The target is acyl carrier protein from the Terrabacteria group.

Target sequence: MEFQTSQLNEMSTISGNNNGNGNGYAPKQPAKAKEIKAWLVSYLAELLEIESDEIDVTIPFDRYGLDSSAAVGLTGDLEDWLGSDLDPTLMYDYPTIEALANHVAS

Starting minibinder sequence: SSPAERRKIRKYRENLKVLLEMFRNLLEMLRKNEGFGEEELRQIYERAKFELKMTEEKFDKMPPEIREVFEPIMEVLKEMIETIEKLLQ

Structure prediction before any mutation:
Amino acid sequence: MEFQTSQLNEMSTISGNNNGNGNGYAPKQPAKAKEIKAWLVSYLAELLEIESDEIDVTIPFDRYGLDSSAAVGLTGDLEDWLGSDLDPTLMYDYPTIEALANHVAS
Amino acid sequence: SSPAERRKIRKYRENLKVLLEMFRNLLEMLRKNEGFGEEELRQIYERAKFELKMTEEKFDKMPPEIREVFEPIMEVLKEMIETIEKLLQ
Repeated sequence: MEFQTSQLNEMSTISGNNNGNGNGYAPKQPAKAKEIKAWLVSYLAELLEIESDEIDVTIPFDRYGLDSSAAVGLTGDLEDWLGSDLDPTLMYDYPTIEALANHVAS
Repeated sequence: SSPAERRKIRKYRENLKVLLEMFRNLLEMLRKNEGFGEEELRQIYERAKFELKMTEEKFDKMPPEIREVFEPIMEVLKEMIETIEKLLQ
């Protein structure tokens, strides 16, 4: 499997989430994690040029052939979408879409 | 290039420097032969070879400021490969 790392010129393809978390009551973290999972599925599917339903959120990124340059690019695009800073090595600690999304949502 | 693109390139470059330091720390641990089983060494070896191959295929398409960070990254990957080959002899 071959994929390209075009992160230097890449624009995020995922529109921002306009639904804010409510203030003054329990956060809707499962919905936030669900949104992050959906973003990651779409991102990886586009990067690998496969359909989103071919992405298994429990399979490690490196099994999909994601190299470190692409992983750093993904992390940068994710933090741009979220509006917060992320550790660029985060995917080594959270090596699946499910683990990464759950961590970022917490 | 636009100001937004220049900021994105700078951020990507800075994040690659963090990755480089992670690889340097891993190389130092490998040189000390600290806490690695044979299967783990083989996995690191195959990943380093994959990373090096992918980087070599993309290198000519990288902007100069990004190539500057990938040059030492490629060197560390080569040193990791050589170190593991000696450990697995």

Every structure and every effect on binding described here comes from computation rather than experiment.

The first mutant changes binder Lys11 to Ile and Glu51 to Lys. Lys11, in helix 1, forms a salt bridge with target Glu79, while Glu51, in helix 2, hydrogen-bonds to the backbone and side chain of target Ser68, close to the like-charged Asp67. Our model suggests that the pair severely hinders recognition of the target. No reliable pose emerges, perhaps because the lost polar bonds outweigh any relief of repulsion.

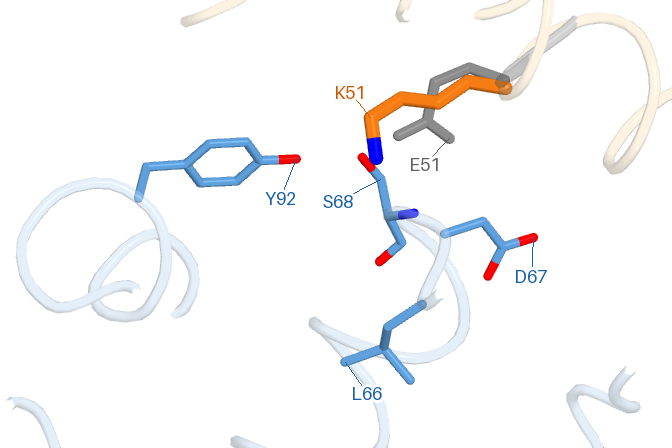
Glu51 to Lys is overlaid on the earlier pose by target Leu66, Asp67, Ser68 and Tyr92, with the old side chain gray, the new orange and the target blue. The close-ups each come from a single predicted structure, whose polar contacts are dashed; some don't hold up in repeat predictions, and the text doesn't count them.

Binder Met22 to Gly removes a helix 1 side chain resting on target Thr89 and Tyr92, while Glu51 to Leu replaces the partner of target Ser68. The variant shows far poorer predicted binding and cannot be placed confidently. Leucine's side chain cannot hydrogen-bond and glycine offers little packing, so either could be responsible.

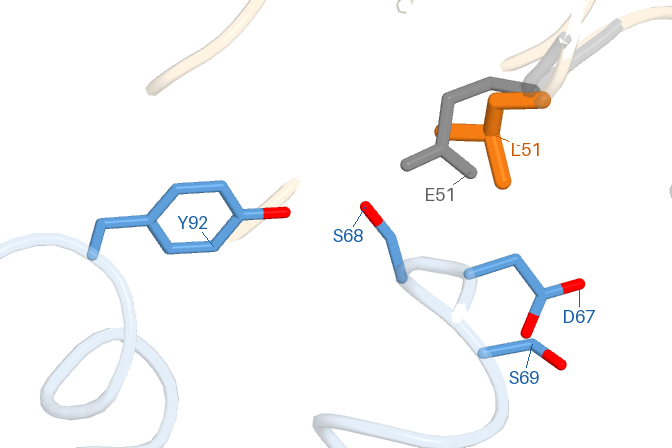
Glu51 to Leu is overlaid on the earlier pose by target Asp67, Ser68, Ser69 and Tyr92.

Binder Glu51 to Tyr, again opposite target Ser68, is evaluated with Ile66 to Thr, at a helix 3 position lacking steady target contact. The computed call is strongly unfavorable. The binder finds no dependable pose, plausibly because a bulky ring cannot reproduce the carboxylate's bonds.

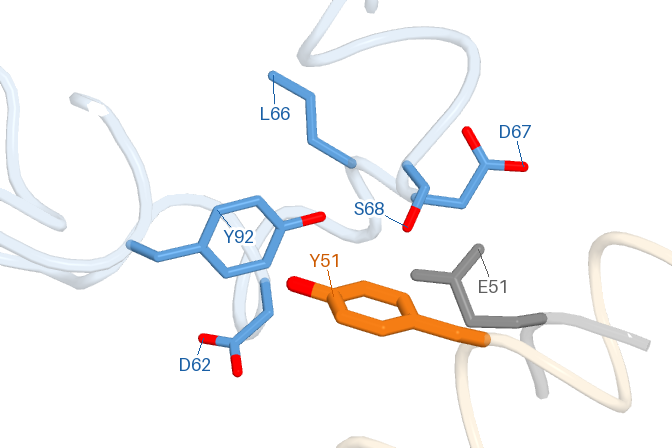
Glu51 to Tyr is shown with target Asp62, Leu66, Asp67, Ser68 and Tyr92.

In binder helix 1, Leu16 to Lys and Met22 to Leu alter residues that touch target Val72 and the Thr89–Tyr92 patch, respectively. Our model suggests that these changes greatly hinder recognition. The pose is uncertain, but a charge against nonpolar Val72 is a likely cost, and branched leucine may fit less readily than flexible methionine.

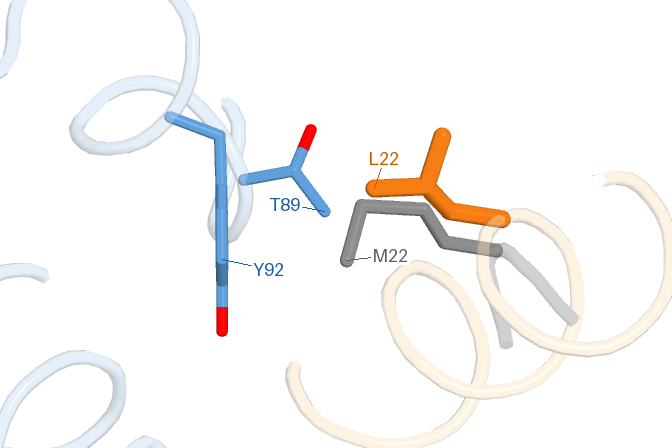
Met22 to Leu is overlaid on the earlier pose by target Thr89 and Tyr92.

Also in binder helix 1, Val18 to Tyr replaces a contact with target Pro88, and Phe23 to Leu replaces a ring grazing target Ser68 and Tyr92. This mutant shows much poorer modelled binding. Tyr18 reaches target Pro88 and Thr89, Leu23 has no steady contact, and the pose moves. Tyrosine may crowd the interface, or the binder's core may need Phe23.

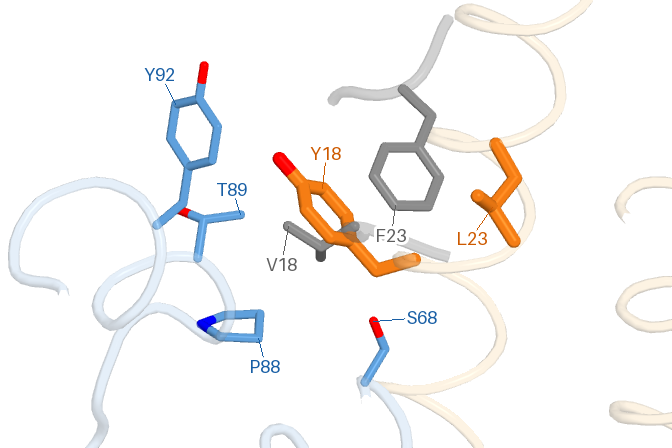
Val18 to Tyr and Phe23 to Leu are shown with target Ser68, Pro88, Thr89 and Tyr92.

Phe50 to Tyr and Met54 to Lys alter binder helix 2, where both old residues lie against target Asp67 and Phe50 also covers target Gly65. The predicted effect on binding is highly unfavorable. No trustworthy pose results, suggesting that this loop prefers nonpolar cover here despite its charge.

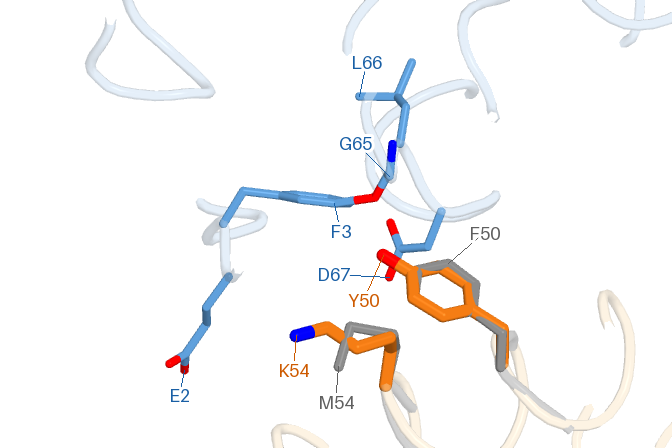
Phe50 to Tyr and Met54 to Lys are overlaid on the earlier pose by target Glu2, Phe3, Gly65, Leu66 and Asp67.

The next mutant combines binder Tyr12 to Arg with Lys58 to Ser. Tyr12, in helix 1, hydrogen-bonds to the backbone of target Ser69 and covers Val72 and Gly73; Lys58, in helix 2, pairs with target Asp67. Our model suggests that recognition suffers badly. Arg12 retains only Val72, Ser58 has no steady partner, and the displaced binder loses the bond from its Arg47 to the backbone of target Leu66. These losses probably compound.

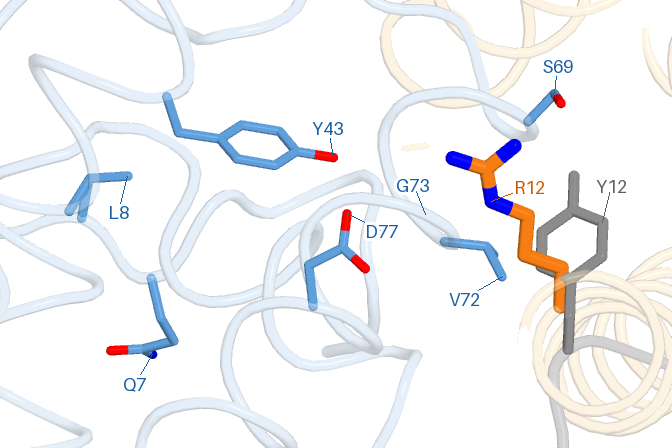
Tyr12 to Arg is shown with target residues including Ser69, Val72, Gly73 and Asp77.

Binder Leu26 to Phe, at a helix 1 site without steady contact, accompanies Phe50 to Trp, over target Gly65 and Asp67. The variant shows better predicted binding and replaces the starting design as the incumbent. Trp50 additionally reaches target Leu66, while Phe26 has no steady partner. The pose shifts, parting binder Leu19 from target Ser68 and breaking binder Arg47's bond to Leu66. The broader ring may cover the loop better, although neither change is tested alone.

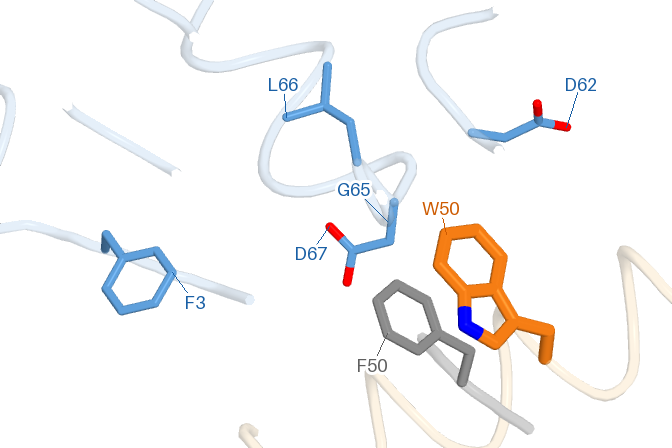
Phe50 to Trp is shown with target Phe3, Asp62, Gly65, Leu66 and Asp67.

Binder Lys8 to Met and Glu51 to His are evaluated together, replacing a helix 1 salt bridge to target Asp77 and the carboxylate bonded to target Ser68. Against the new incumbent, the computed call is strongly unfavorable. The complex has no convincing pose, conceivably because both helices lose a polar anchor.

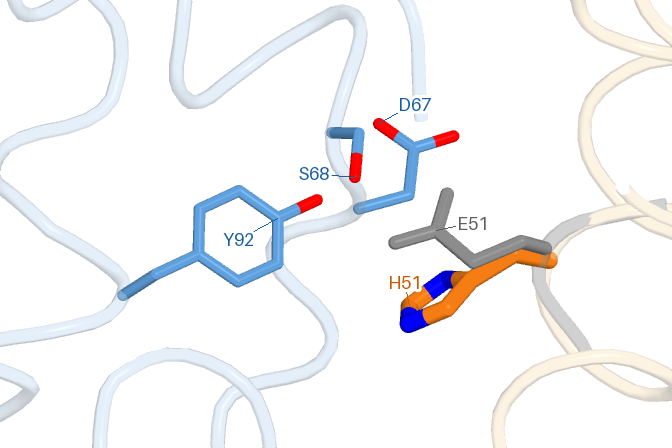
Glu51 to His is overlaid on the earlier pose by target Asp67, Ser68 and Tyr92.

Binder Asn15 to Lys alters a helix 1 contact with target Pro88, and Glu51 to Lys again replaces the partner of target Ser68. Our model suggests that this sharply hinders recognition, leaving no reliable pose. Lysine cannot accept hydrogen bonds as glutamate does, which may matter more than attraction to nearby target acids.

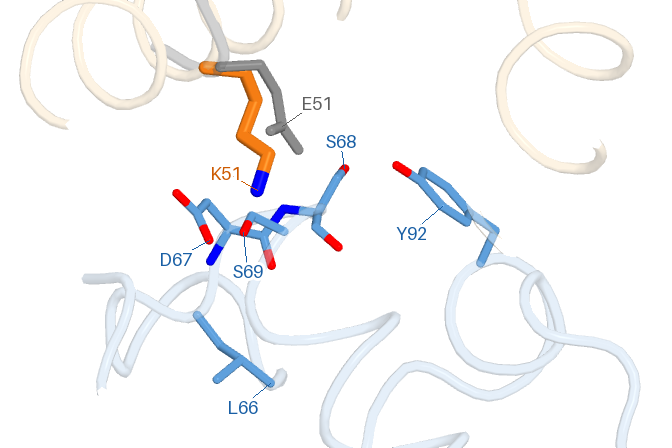
Glu51 to Lys is overlaid on the earlier pose by target Leu66, Asp67, Ser68, Ser69 and Tyr92.

In binder helix 1, Lys8 to Arg alters the partner of target Asp77, and Leu19 to Met alters a residue now against target Val72 and Tyr92. The mutant shows poorer predicted binding. Arg8 keeps the salt bridge, while Met19 keeps Val72 but trades Tyr92 for target Ser68. Leucine's shape may fit better, though a cost from arginine cannot be excluded.

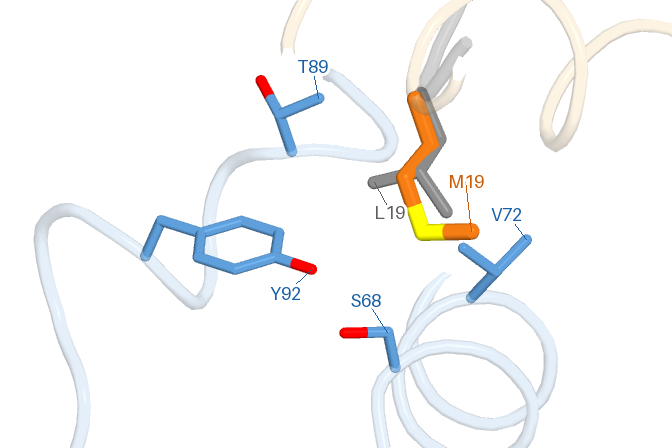
Leu19 to Met is shown with target Ser68, Val72, Thr89 and Tyr92.

Binder Met29 to Lys, in helix 1, and Met62 to Gln, in a loop, involve residues with no steady target contact. The computed call is favorable, and this mutant becomes the incumbent. Neither new residue holds a contact, so the effect is presumably indirect. In the adjusted pose, binder Leu16, Leu19 and Phe26 gain target Ser69, Ser68 and Glu10, respectively, while binder Tyr12 loses a hydrogen bond to Ser69.

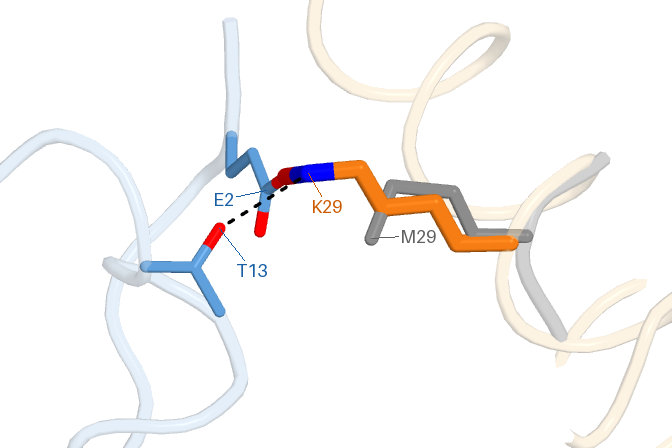
Met29 to Lys is shown by target Glu2 and Thr13, with the old binder overlaid on the new pose.

Binder Asn15 to Gly removes the side chain on target Pro88, while Phe36 to Leu alters a loop residue brushing target Glu10. Our model suggests that the pair enhances recognition, and both changes are carried forward. Gly15 only skims target Val72 and Pro88, and Leu36 has no steady contact. As the pose moves, binder Phe26 exchanges Glu10 for target Leu8, and binder Glu40 also leaves Glu10. Better nonpolar packing and less repulsion may explain the gain.

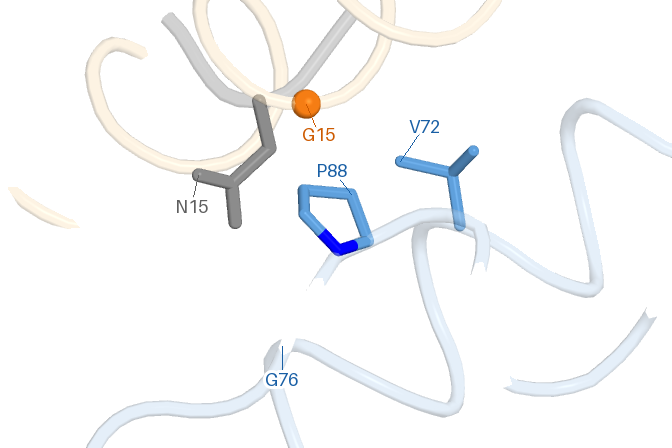
Asn15 to Gly is shown with target Val72, Gly76 and Pro88.

Binder Leu19 to Pro, against target Ser68 and Val72, comes with Phe70 to Trp, where helix 3 meets target Ser69. The variant shows far poorer modelled binding. Both positions keep their partners, but the pose shifts, and binder Met22 and Phe26 lose target Thr89 and Leu8, respectively. Proline probably distorts helix 1, which carries both residues.

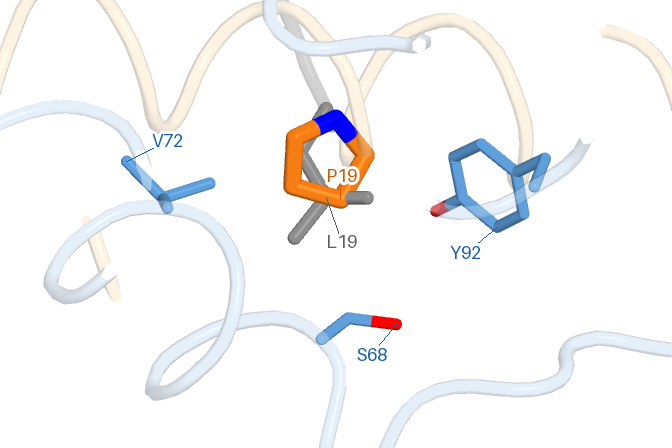
Leu19 to Pro is shown by target Ser68, Val72 and Tyr92, with the old binder overlaid on the new pose.

Binder Phe23 to Ser and Glu51 to His replace the ring lightly touching target Ser68 and Tyr92 and the carboxylate bonded to Ser68. The predicted effect is strongly unfavorable. In an altered pose, His51 touches target Asp67 and keeps the bond to the Ser68 backbone, but not to its side chain. Ser23 has no steady contact, while binder Val18 gains target Thr89. The missing bond or a loosened binder core could be responsible.

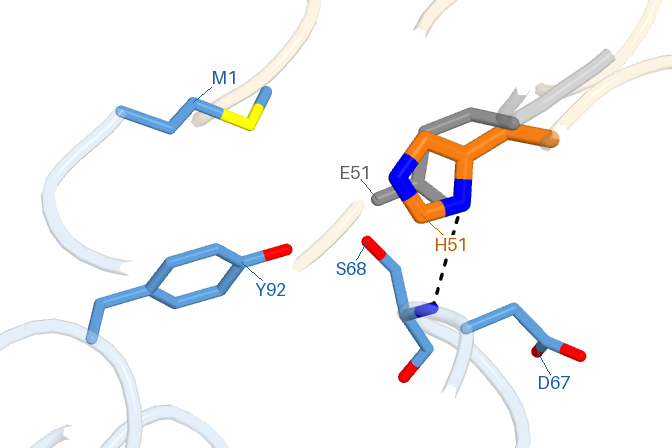
Glu51 to His is shown with target Met1, Asp67, Ser68 and Tyr92.

Binder Phe26 to Met replaces a ring on target Gln7 and Leu8, and Arg47 to Trp removes a helix 2 salt bridge with target Asp62. Our model suggests that recognition is essentially unaffected, and the incumbent stays. The pose shifts, with Met26 meeting target Met11, Ile14 and Ser15, and Trp47 meeting target Phe3 and Met11. New nonpolar packing may offset what is lost.

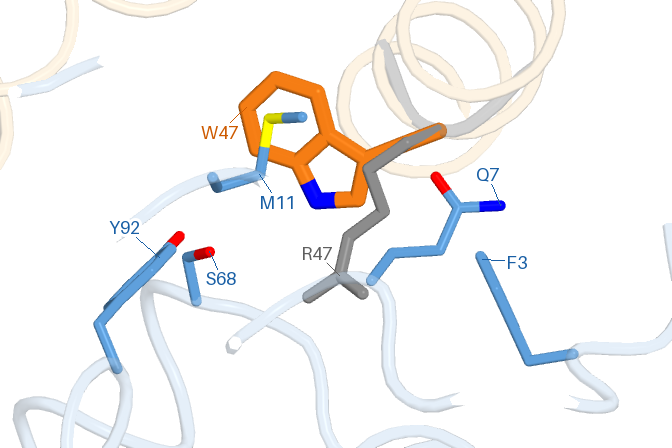
Arg47 to Trp is shown by target Phe3, Gln7, Met11, Ser68 and Tyr92, with the old binder overlaid on the new pose.

Binder Gly15 to Arg, at a site grazing target Val72 and Pro88, is paired with Gln43 to Lys, at a helix 2 site without steady contact. The mutant shows roughly unchanged predicted binding and is not kept. Arg15 forms a salt bridge with target Glu79, hydrogen-bonds to Thr75 and the Leu86 backbone, and lies against Gly76 and Pro88; Lys43 remains unengaged. Ordering and desolvating arginine may cost what these contacts return.

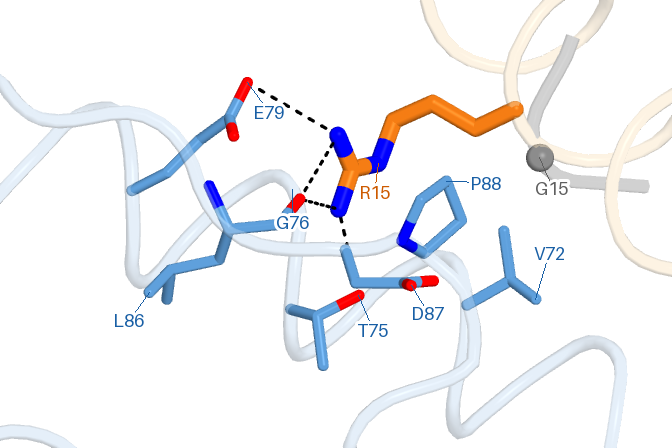
Gly15 to Arg is shown with target residues including Thr75, Gly76, Glu79, Leu86 and Pro88.

Binder Leu16 to Tyr, against target Ser69 and Val72, is evaluated with Ile44 to Trp, at a helix 2 position lacking steady contact. The computed call is strongly unfavorable. Tyr16 keeps both partners and bonds to the Ser69 backbone, while binder Tyr12 loses that bond and its Val72 contact. Binder Phe26 leaves target Leu8, although binder Lys11 and Tyr12 gain target Asp80 and Asp77. Trp44 finds no target partner. Added bulk at either site may force a poorer pose.

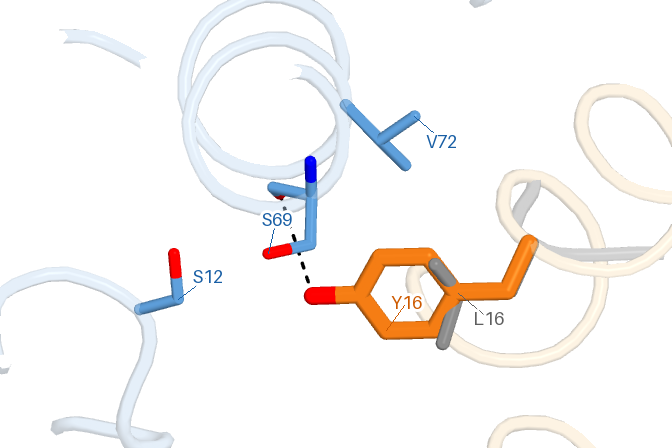
Leu16 to Tyr is shown by target Ser12, Ser69 and Val72, with the old binder overlaid on the new pose.

The best design overall carries Asn15 to Gly, Leu26 to Phe, Met29 to Lys, Phe36 to Leu, Phe50 to Trp and Met62 to Gln. It is predicted to bind far better than the start, with a confidently modelled interface.

Final sequence: SSPAERRKIRKYREGLKVLLEMFRNFLEKLRKNEGLGEEELRQIYERAKWELKMTEEKFDKQPPEIREVFEPIMEVLKEMIETIEKLLQ

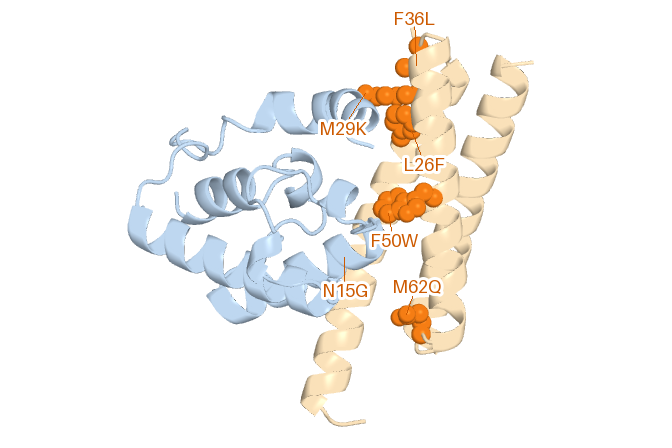
The final complex is shown with the target pale blue, the binder pale orange and side chains differing from the start as orange spheres.

The predictions favor a binder whose helix 1 lays Tyr12, Leu16 and Leu19 across target Ser68 to Gly73, with Val18 on target Pro88, Met22 on target Thr89 and Tyr92, and Phe26 on target Gln7 and Leu8. Helix 2 supplies a broad aromatic at position 50 and nonpolar Met54 over the target's Gly65–Asp67 loop, and binder Phe70 covers target Ser69. Binder Lys8, Lys11, Arg47 and Lys58 meet the surrounding acids, respectively target Asp77, Glu79 with Asp80, Asp62 and Asp67, although the Arg47 bridge appears exchangeable for packing. Binder position 15 accepts either glycine or arginine.

The most consistent predicted preference is for binder Glu51, bonded to target Ser68 despite the neighboring acid. Every mutant replacing it fares far worse, though each also carries a second change. With the same caveat, the predictions disfavor charge at binder positions 16 and 54, bulky rings at 16 and 18, proline within helix 1, and loss of the aromatics at 12 and 23.